Minibinder mutations against a Cystobacterineae metal-dependent hydrolase

Target, a metal-dependent hydrolase from Cystobacterineae: MGFPDSFNNIFAPPMRGQEFFIMSNRKAHSTVGAVVGSINAARCLPAGQASIHNIAEVLGGALGGVVGSRLPDIIEPAIHSHHRSFAHSVTVASGVATKGMSISADMASWCRDQAEMFRQRAVEHSARPDGSALAQLFYSLMEFLLHFAAGFVSGIPAGYVSHLAMDMTTPRSIPLVVRGF

Starting binder: MKKEDIEAFFAAVAAAGDDPDLKELVINIRELMELLQKIMKTKDPKEEEKLIKKALKLLKKIAKILKKILKNA

The two are predicted to dock like this:
Amino acid sequence: MGFPDSFNNIFAPPMRGQEFFIMSNRKAHSTVGAVVGSINAARCLPAGQASIHNIAEVLGGALGGVVGSRLPDIIEPAIHSHHRSFAHSVTVASGVATKGMSISADMASWCRDQAEMFRQRAVEHSARPDGSALAQLFYSLMEFLLHFAAGFVSGIPAGYVSHLAMDMTTPRSIPLVVRGF
Amino acid sequence: MKKEDIEAFFAAVAAAGDDPDLKELVINIRELMELLQKIMKTKDPKEEEKLIKKALKLLKKIAKILKKILKNA
């Protein structure tokens, strides 16, 4: 019959349950954000791109998705008010997602163009007898980081949308104590 | 993609957050972009390596700011 003290934490008071729920909700948004961000970055990968750079973009997309999943709470605090605010939030979210996807695609393409420029500089240094090993390493690092940045900007709008979608699909009526209106 | 669009994006991120760490991140990323332009324009190998060492120090600073932001997220 004796349970360890760790089992008793499952039945913690409502205040501890509320802290656990808040922590889980934030982790859930970040986790979903990372997944959808990485998926969106993978969908945007150019054909013929090197595997190391595809990996960089997918990893960047995961981080961008995490960041994007945090933005709705930072940018649009007014979305959390009453029923009319909910409908307004869906309209604003759709507009932000559409514009965000377009801007992020342009930024990702720009990042990849800059990465190609650094790739060529690294090749130039590797081809010369007097080429600098430090410069070769630096330009290859910059190439990788710019592919990571391309993935990162691709992931942001996906994470943003995933946060709003989770908020819209979270049942608020499961407790019978729905607002006293 | 236009330079104005990139600057507008960074300004929006910094202003929307009003987080001093985000503002510091944007300032340092802008500084890195300027330094990269200088690196791409220089033809003297000694000056190139000097600027690259500055850029590596700036990348370390940016990484620390990012780590701090992610820890608090």
């Amino acid at each position: 019959m004796g349970f360890p003290d760790s089992f008793n934490n499952i039945f913690a008071p409502p205040m501890r349950g509320q802290e656990f729920f808040i922590m889980s909700n934030r982790k859930a948004h970040s986790t979903v954000g990372a997944v959808v961000g990485s998926i969106n970055a993978a969908r945007c990968l150019p054909a013929g791109q090197a595997s190391i750079h595809n990996i960089a973009e997918v990893l960047g997309g995961a981080l961008g998705g995490v960041v994007g999943s945090r933005l709705p709470d930072i940018i649009e605090p007014a979305i959390h008010s009453h029923h009319r605010s909910f409908a307004h939030s869906v309209t604003v979210a759709s507009g932000v997602a559409t514009k965000g996807m377009s801007i992020s695609a342009d930024m990702a393409s720009w990042c990849r163009d800059q990465a190609e420029m650094f790739r060529q500089r690294a090749v130039e240094h590797s081809a010369r007898p007097d080429g600098s090993a430090l410069a070769q390493l630096f330009y290859s690092l910059m190439e990788f980081l710019l592919h990571f940045a391309a993935g990162f900007v691709s992931g942001i709008p996906a994470g943003y949308v995933s946060h709003l979608a989770m908020d819209m699909t979270t049942p608020r009526s499961i407790p019978l104590v729905v607002r006293g209106f | 993609m236009k330079k104005e669009d990139i600057e507008a994006f960074f300004a929006a991120v910094a202003a929307a957050g009003d987080d001093p760490d985000l503002k510091e991140l944007v300032i340092n990323i802008r500084e890195l972009m300027e330094l990269l332009q200088k690196i791409m324009k220089t033809k003297d190998p000694k000056e190139e390596e000097k600027l690259i060492k500055k850029a590596l120090k700036l990348l370390k600073k940016i990484a620390k700011i990012l780590k701090k932001i992610l820890k608090n997220a």

All structures and binding outcomes here were predicted by computation, and none was measured.

1. The first binder mutant was F9→K/E48→Q. F9 had rested on target M107, while E48 had formed a salt bridge with target R121 and hydrogen bonds with H125 and Y139. The mutant was predicted to fall far short of the parent sequence and was dropped. No reliable pose emerged. Putting a charge at a nonpolar contact and removing a salt bridge could each have hurt.

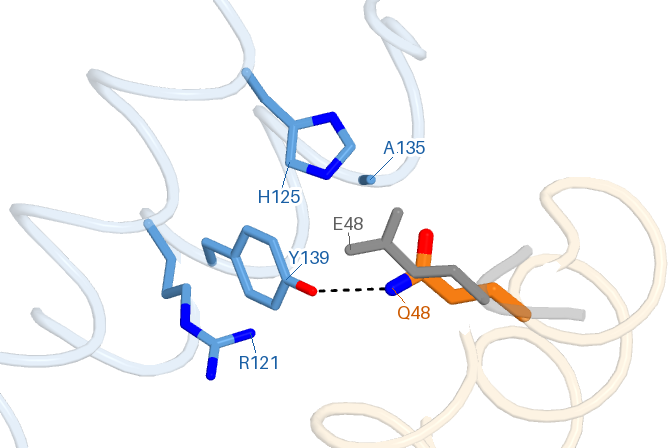
E48→Q near target R121, H125, A135 and Y139, with the old side chain gray, the new one orange and target residues blue. Each close-up shows one of several predicted models, with close polar atoms joined by dashes; a bond that most other predictions lack is treated as absent in the text.

2. K3→Q/G17→S replaced a lysine with no stable target contact and a loop glycine that grazed target I74. Predicted affinity improved, and this became the parent sequence. Q3 lay against target W110, binder I6 gained target M107, and S17 still only grazed I74. Better seating of the first helix may explain the gain, though neither mutation was tried alone.

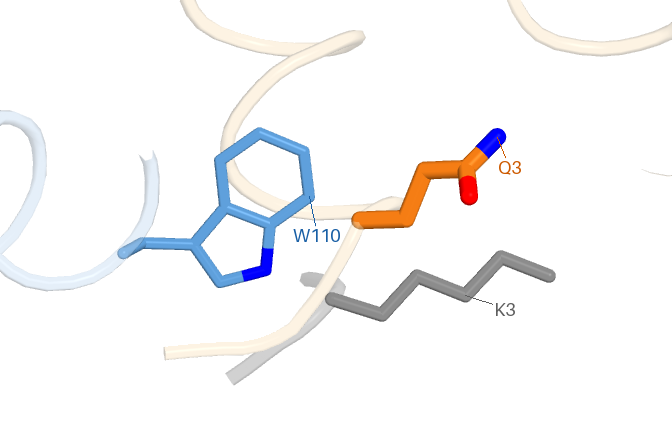
K3→Q beside target W110.

3. In K2→V/I6→V, the old K2 had brushed target W110, and I6 had packed against M107 and W110. The pair brought a decline in modelled binding and was discarded. V2 brushed target D106, V6 kept only M107, and binder M1 lost target D106 and M107, suggesting a looser binder N-terminus.

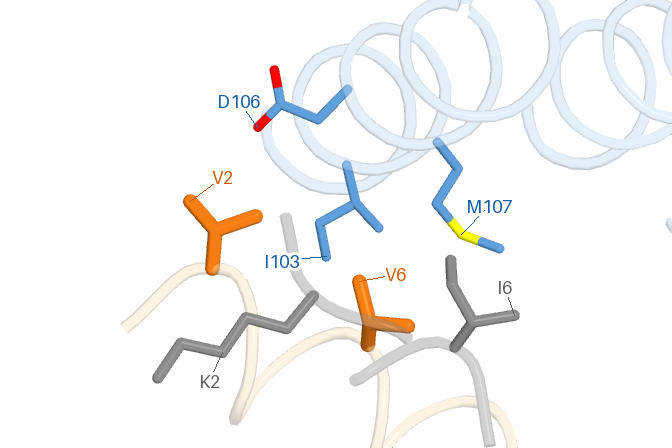
K2→V/I6→V near target I103, D106 and M107, with the old binder laid onto the new pose.

4. M1→H/I52→F changed residues that had touched target D106 and M107, and target L134, A135 and F138, respectively. Binding was expected to decrease sharply, so the parent sequence stayed. H1 had no stable contact, F52 added target Y139, and binder K53 lost target L134. Either the lost methionine packing or the bulky ring could have been responsible.

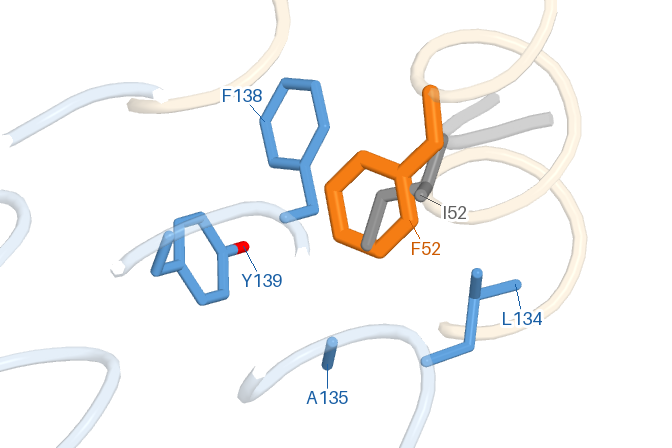
I52→F among target L134, A135, F138 and Y139.

5. E49→D shortened a third-helix residue that had leaned on target L134. The mutant roughly matched the parent sequence in predicted binding and was not kept. D49 retained L134 and added a hydrogen bond to target S132, which perhaps offered little over bonding to water.

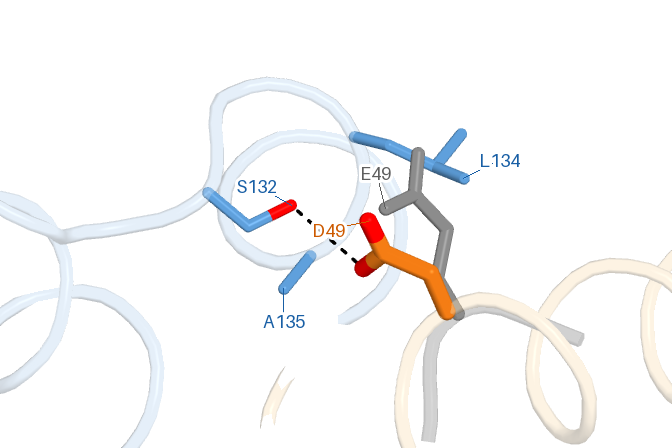
E49→D near target S132, L134 and A135.

6. I6→V/I52→T altered the isoleucine on target M107 and W110 and the one on target L134, A135 and F138. Computed affinity declined steeply, and the pair was dropped. V6 kept only W110 and T52 lost A135, while target F138 lost binder I39 and gained binder L59. A small polar side chain probably suited the nonpolar patch around position 52 poorly, although V6 may have contributed.

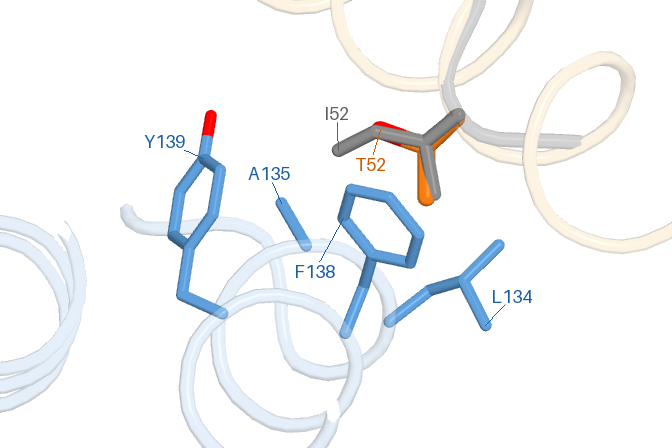
I52→T among target L134, A135, F138 and Y139.

7. A55→M/L56→W enlarged two third-helix residues that had both rested on target F138. Introducing them gave a large drop in predicted binding, and the parent sequence stood. The binder could not be placed with confidence. Crowding around F138 was a plausible cause, but could not be pinned on either mutation.

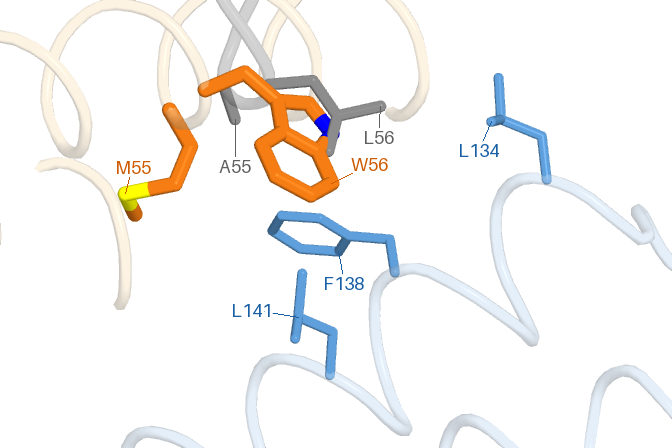
A55→M/L56→W near target L134, F138 and L141.

8. L36→Y replaced a second-helix leucine that had contacted target F118, F138 and M142. Binding was expected to decrease, and the mutation was set aside. Y36 kept only F118, which binder M40 lost. Binder F10, L32 and L56 gained target F152, M142 and L134, respectively. The tyrosine was probably too large to fit without displacing its neighbours.

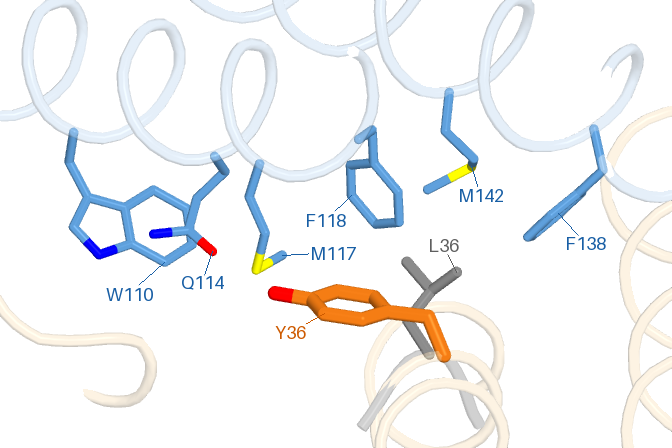
L36→Y among target W110, Q114, M117, F118, F138 and M142.

9. In M1→R/E49→V, the methionine had lain on target D106 and M107, and the glutamate on target L134. The mutant was predicted to underperform the parent sequence and was dropped. R1 made no lasting contact, V49 only skimmed target S132 and L134, and binder K2 picked up target W110. Lost packing at either mutated site might account for the decline.

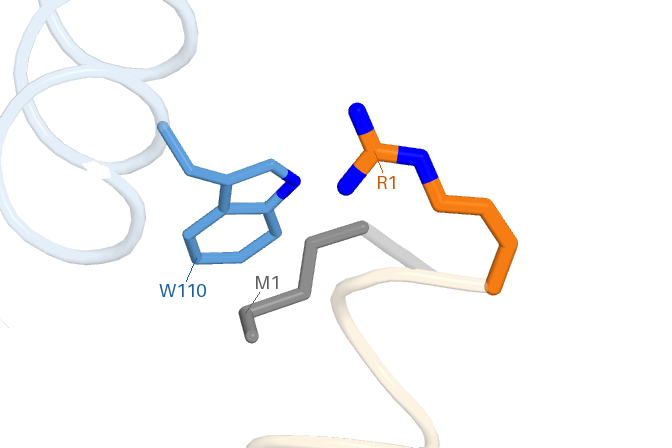
M1→R near target W110, with the old binder laid onto the new pose.

10. I6→V/A55→G trimmed the isoleucine on target M107 and W110 and the alanine on target F138. Predicted affinity showed no clear departure from the parent sequence, which was retained. V6 held only W110, and G55 scarcely reached F138. Both mutations may have been harmless, or their effects may have cancelled.

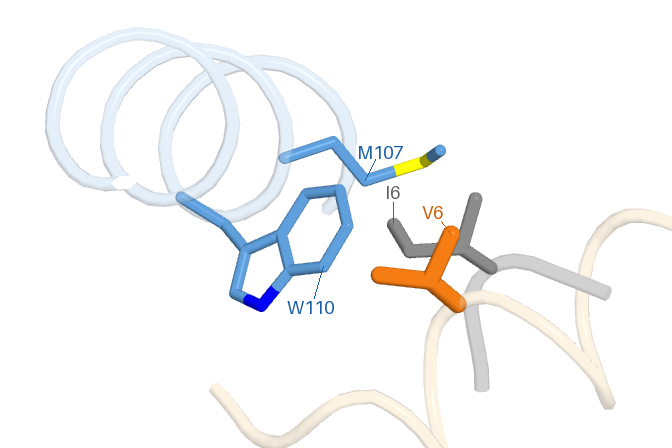
I6→V beside target M107 and W110.

11. S17→K changed the loop serine that had grazed target I74. It produced a decline in modelled binding and was not kept. K17 found no stable partner, and farther away binder M1 lost target D106 and binder I6 lost target M107. The long, charged side chain may have disturbed how the loop positioned the first helix.

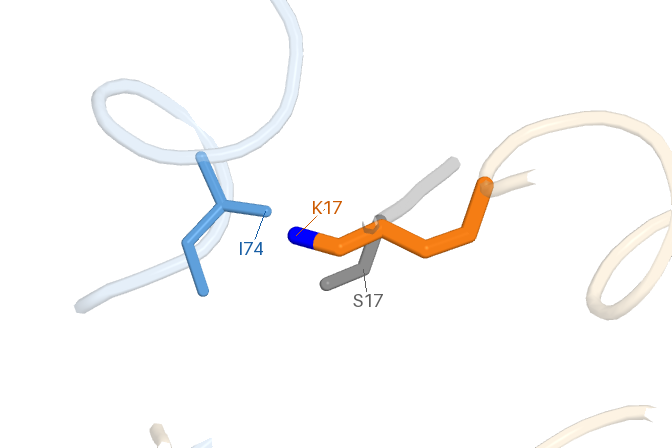
S17→K near target I74.

12. I52→L swapped the isoleucine on target L134, A135 and F138 for its isomer. Binding was expected to fall far below that of the parent sequence, which stayed. L52 kept A135 and F138 but traded L134 for target Y139. Together with the phenylalanine and threonine mutants, this suggested that the site needed isoleucine's particular shape as well as its hydrophobicity.

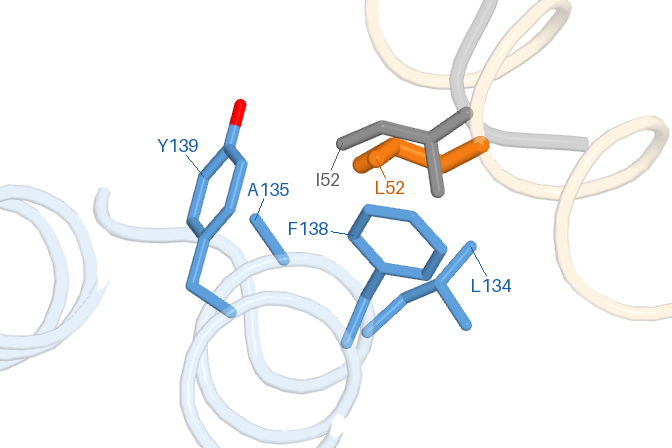
I52→L among target L134, A135, F138 and Y139.

13. L36→S put a small polar residue in place of the leucine on target F118, F138 and M142. The mutant was predicted to outperform the parent sequence and replaced it. S36 kept only F118, and binder L59 lost target L145. However, binder F10 gained target F152 and V153, and binder V13 gained target I156. Less bulk at position 36 may have let the first helix settle closer, consistent with the decline for tyrosine.

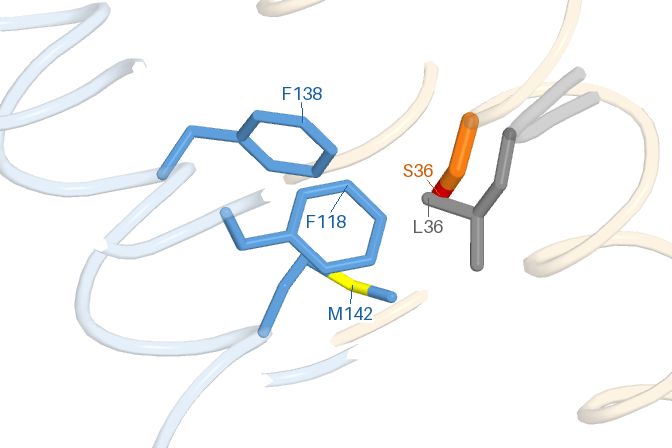
L36→S near target F118, F138 and M142.

14. M40→I replaced a second-helix methionine that had packed against target M117, F118 and R121, with a backbone hydrogen bond to R121. Computed affinity was essentially unchanged, and M40 stayed. I40 held M117 and F118 but not R121, and binder E48 lost its hydrogen bond to target H125. The remaining nonpolar packing apparently sufficed.

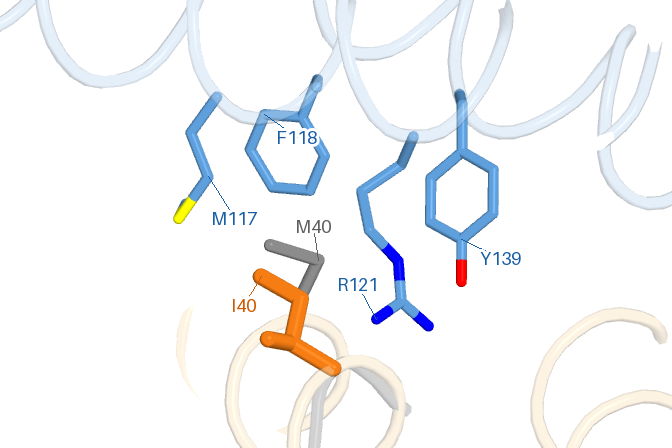
M40→I near target M117, F118, R121 and Y139.

15. Q37→R altered a second-helix glutamine that had only brushed target Q114. Introducing it brought no real shift in predicted binding, and it was not carried forward. R37 had no persistent target contact, so this position probably contributed little in that pose.

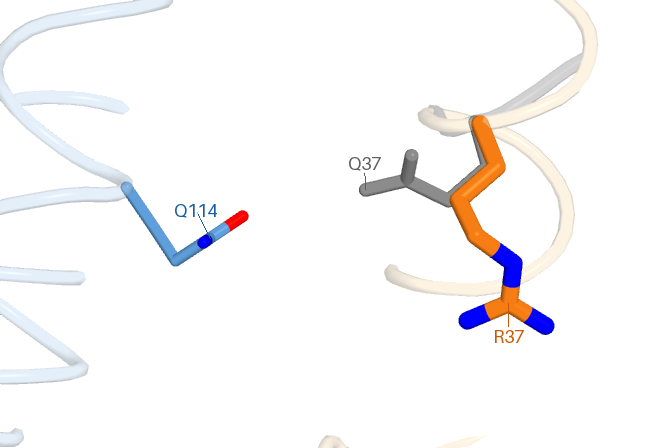
Q37→R beside target Q114.

16. Q3→I changed the first-helix glutamine lying on target W110. Binding was expected to stay about level with the parent sequence, so Q3 remained. I3 also lay on W110, suggesting that either side chain could supply that contact.

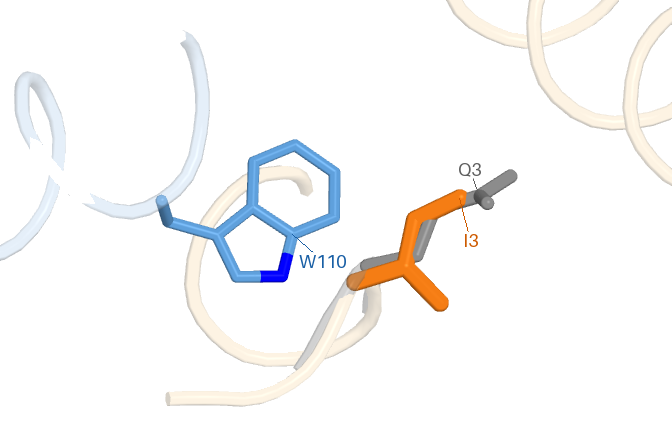
Q3→I beside target W110.

17. A55→G, this time alone, removed the methyl group resting on target F138. The mutant was predicted to outperform the parent sequence and was adopted. G55 scarcely reached F138, and the pose shifted. Binder F9 gained target I103, binder F10 gained target M107, and binder D18 formed a salt bridge with target R70. Binder Q3 and I39 lost target W110 and Y139, respectively, and binder M40 lost its backbone hydrogen bond to target R121. Extra room beside F138 may have allowed the shift. The level result in mutant 10 might reflect its V6 or its L36.

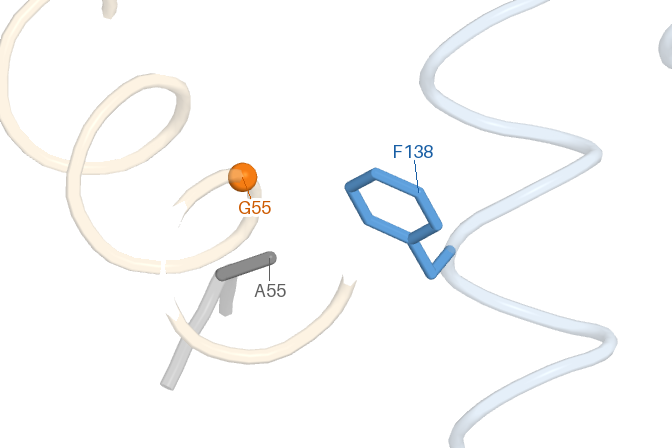
A55→G beside target F138.

The best design carried K3→Q/G17→S/L36→S/A55→G. It had a confidently modelled interface and was predicted to bind far better than the starting binder.

Final binder: MKQEDIEAFFAAVAAASDDPDLKELVINIRELMELSQKIMKTKDPKEEEKLIKKGLKLLKKIAKILKKILKNA

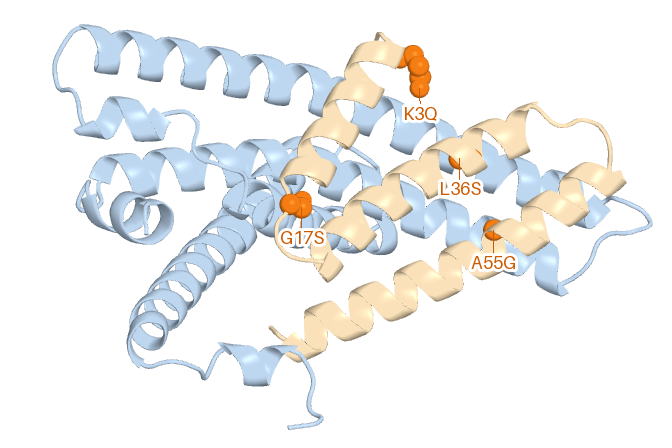
The final complex, with the target pale blue, the binder pale orange and side chains that differ from the start as orange spheres.

The predictions favored a binder that covered this target's largely helical surface with nonpolar side chains and met its arginines with acidic ones. In the final model, binder M1, I6, F9 and F10 gathered around target M107. Binder L25, V26 and I29 covered target F152, and binder I39, I52, L56 and L59 surrounded target F138. Binder E48 paired with target R121, and binder D18 and D19 with target R70. Most of these positions were never mutated alone, so their individual importance remained uncertain.

The clearest predicted preferences in the binder were isoleucine at 52, a small residue such as serine at 36 and, in that background, glycine at 55. Positions 3, 37, 40 and 49 each tolerated a single substitution without benefit. The predictions disfavored leucine at 52, tyrosine at 36 and lysine at 17. Paired mutations also cautioned against replacing M1, losing F9 and E48 together, or enlarging 55 and 56. Near target F118 and F138, they favored keeping I52 and trimming the bulk at 36 and 55, which appeared to let the binder's first helix engage more fully.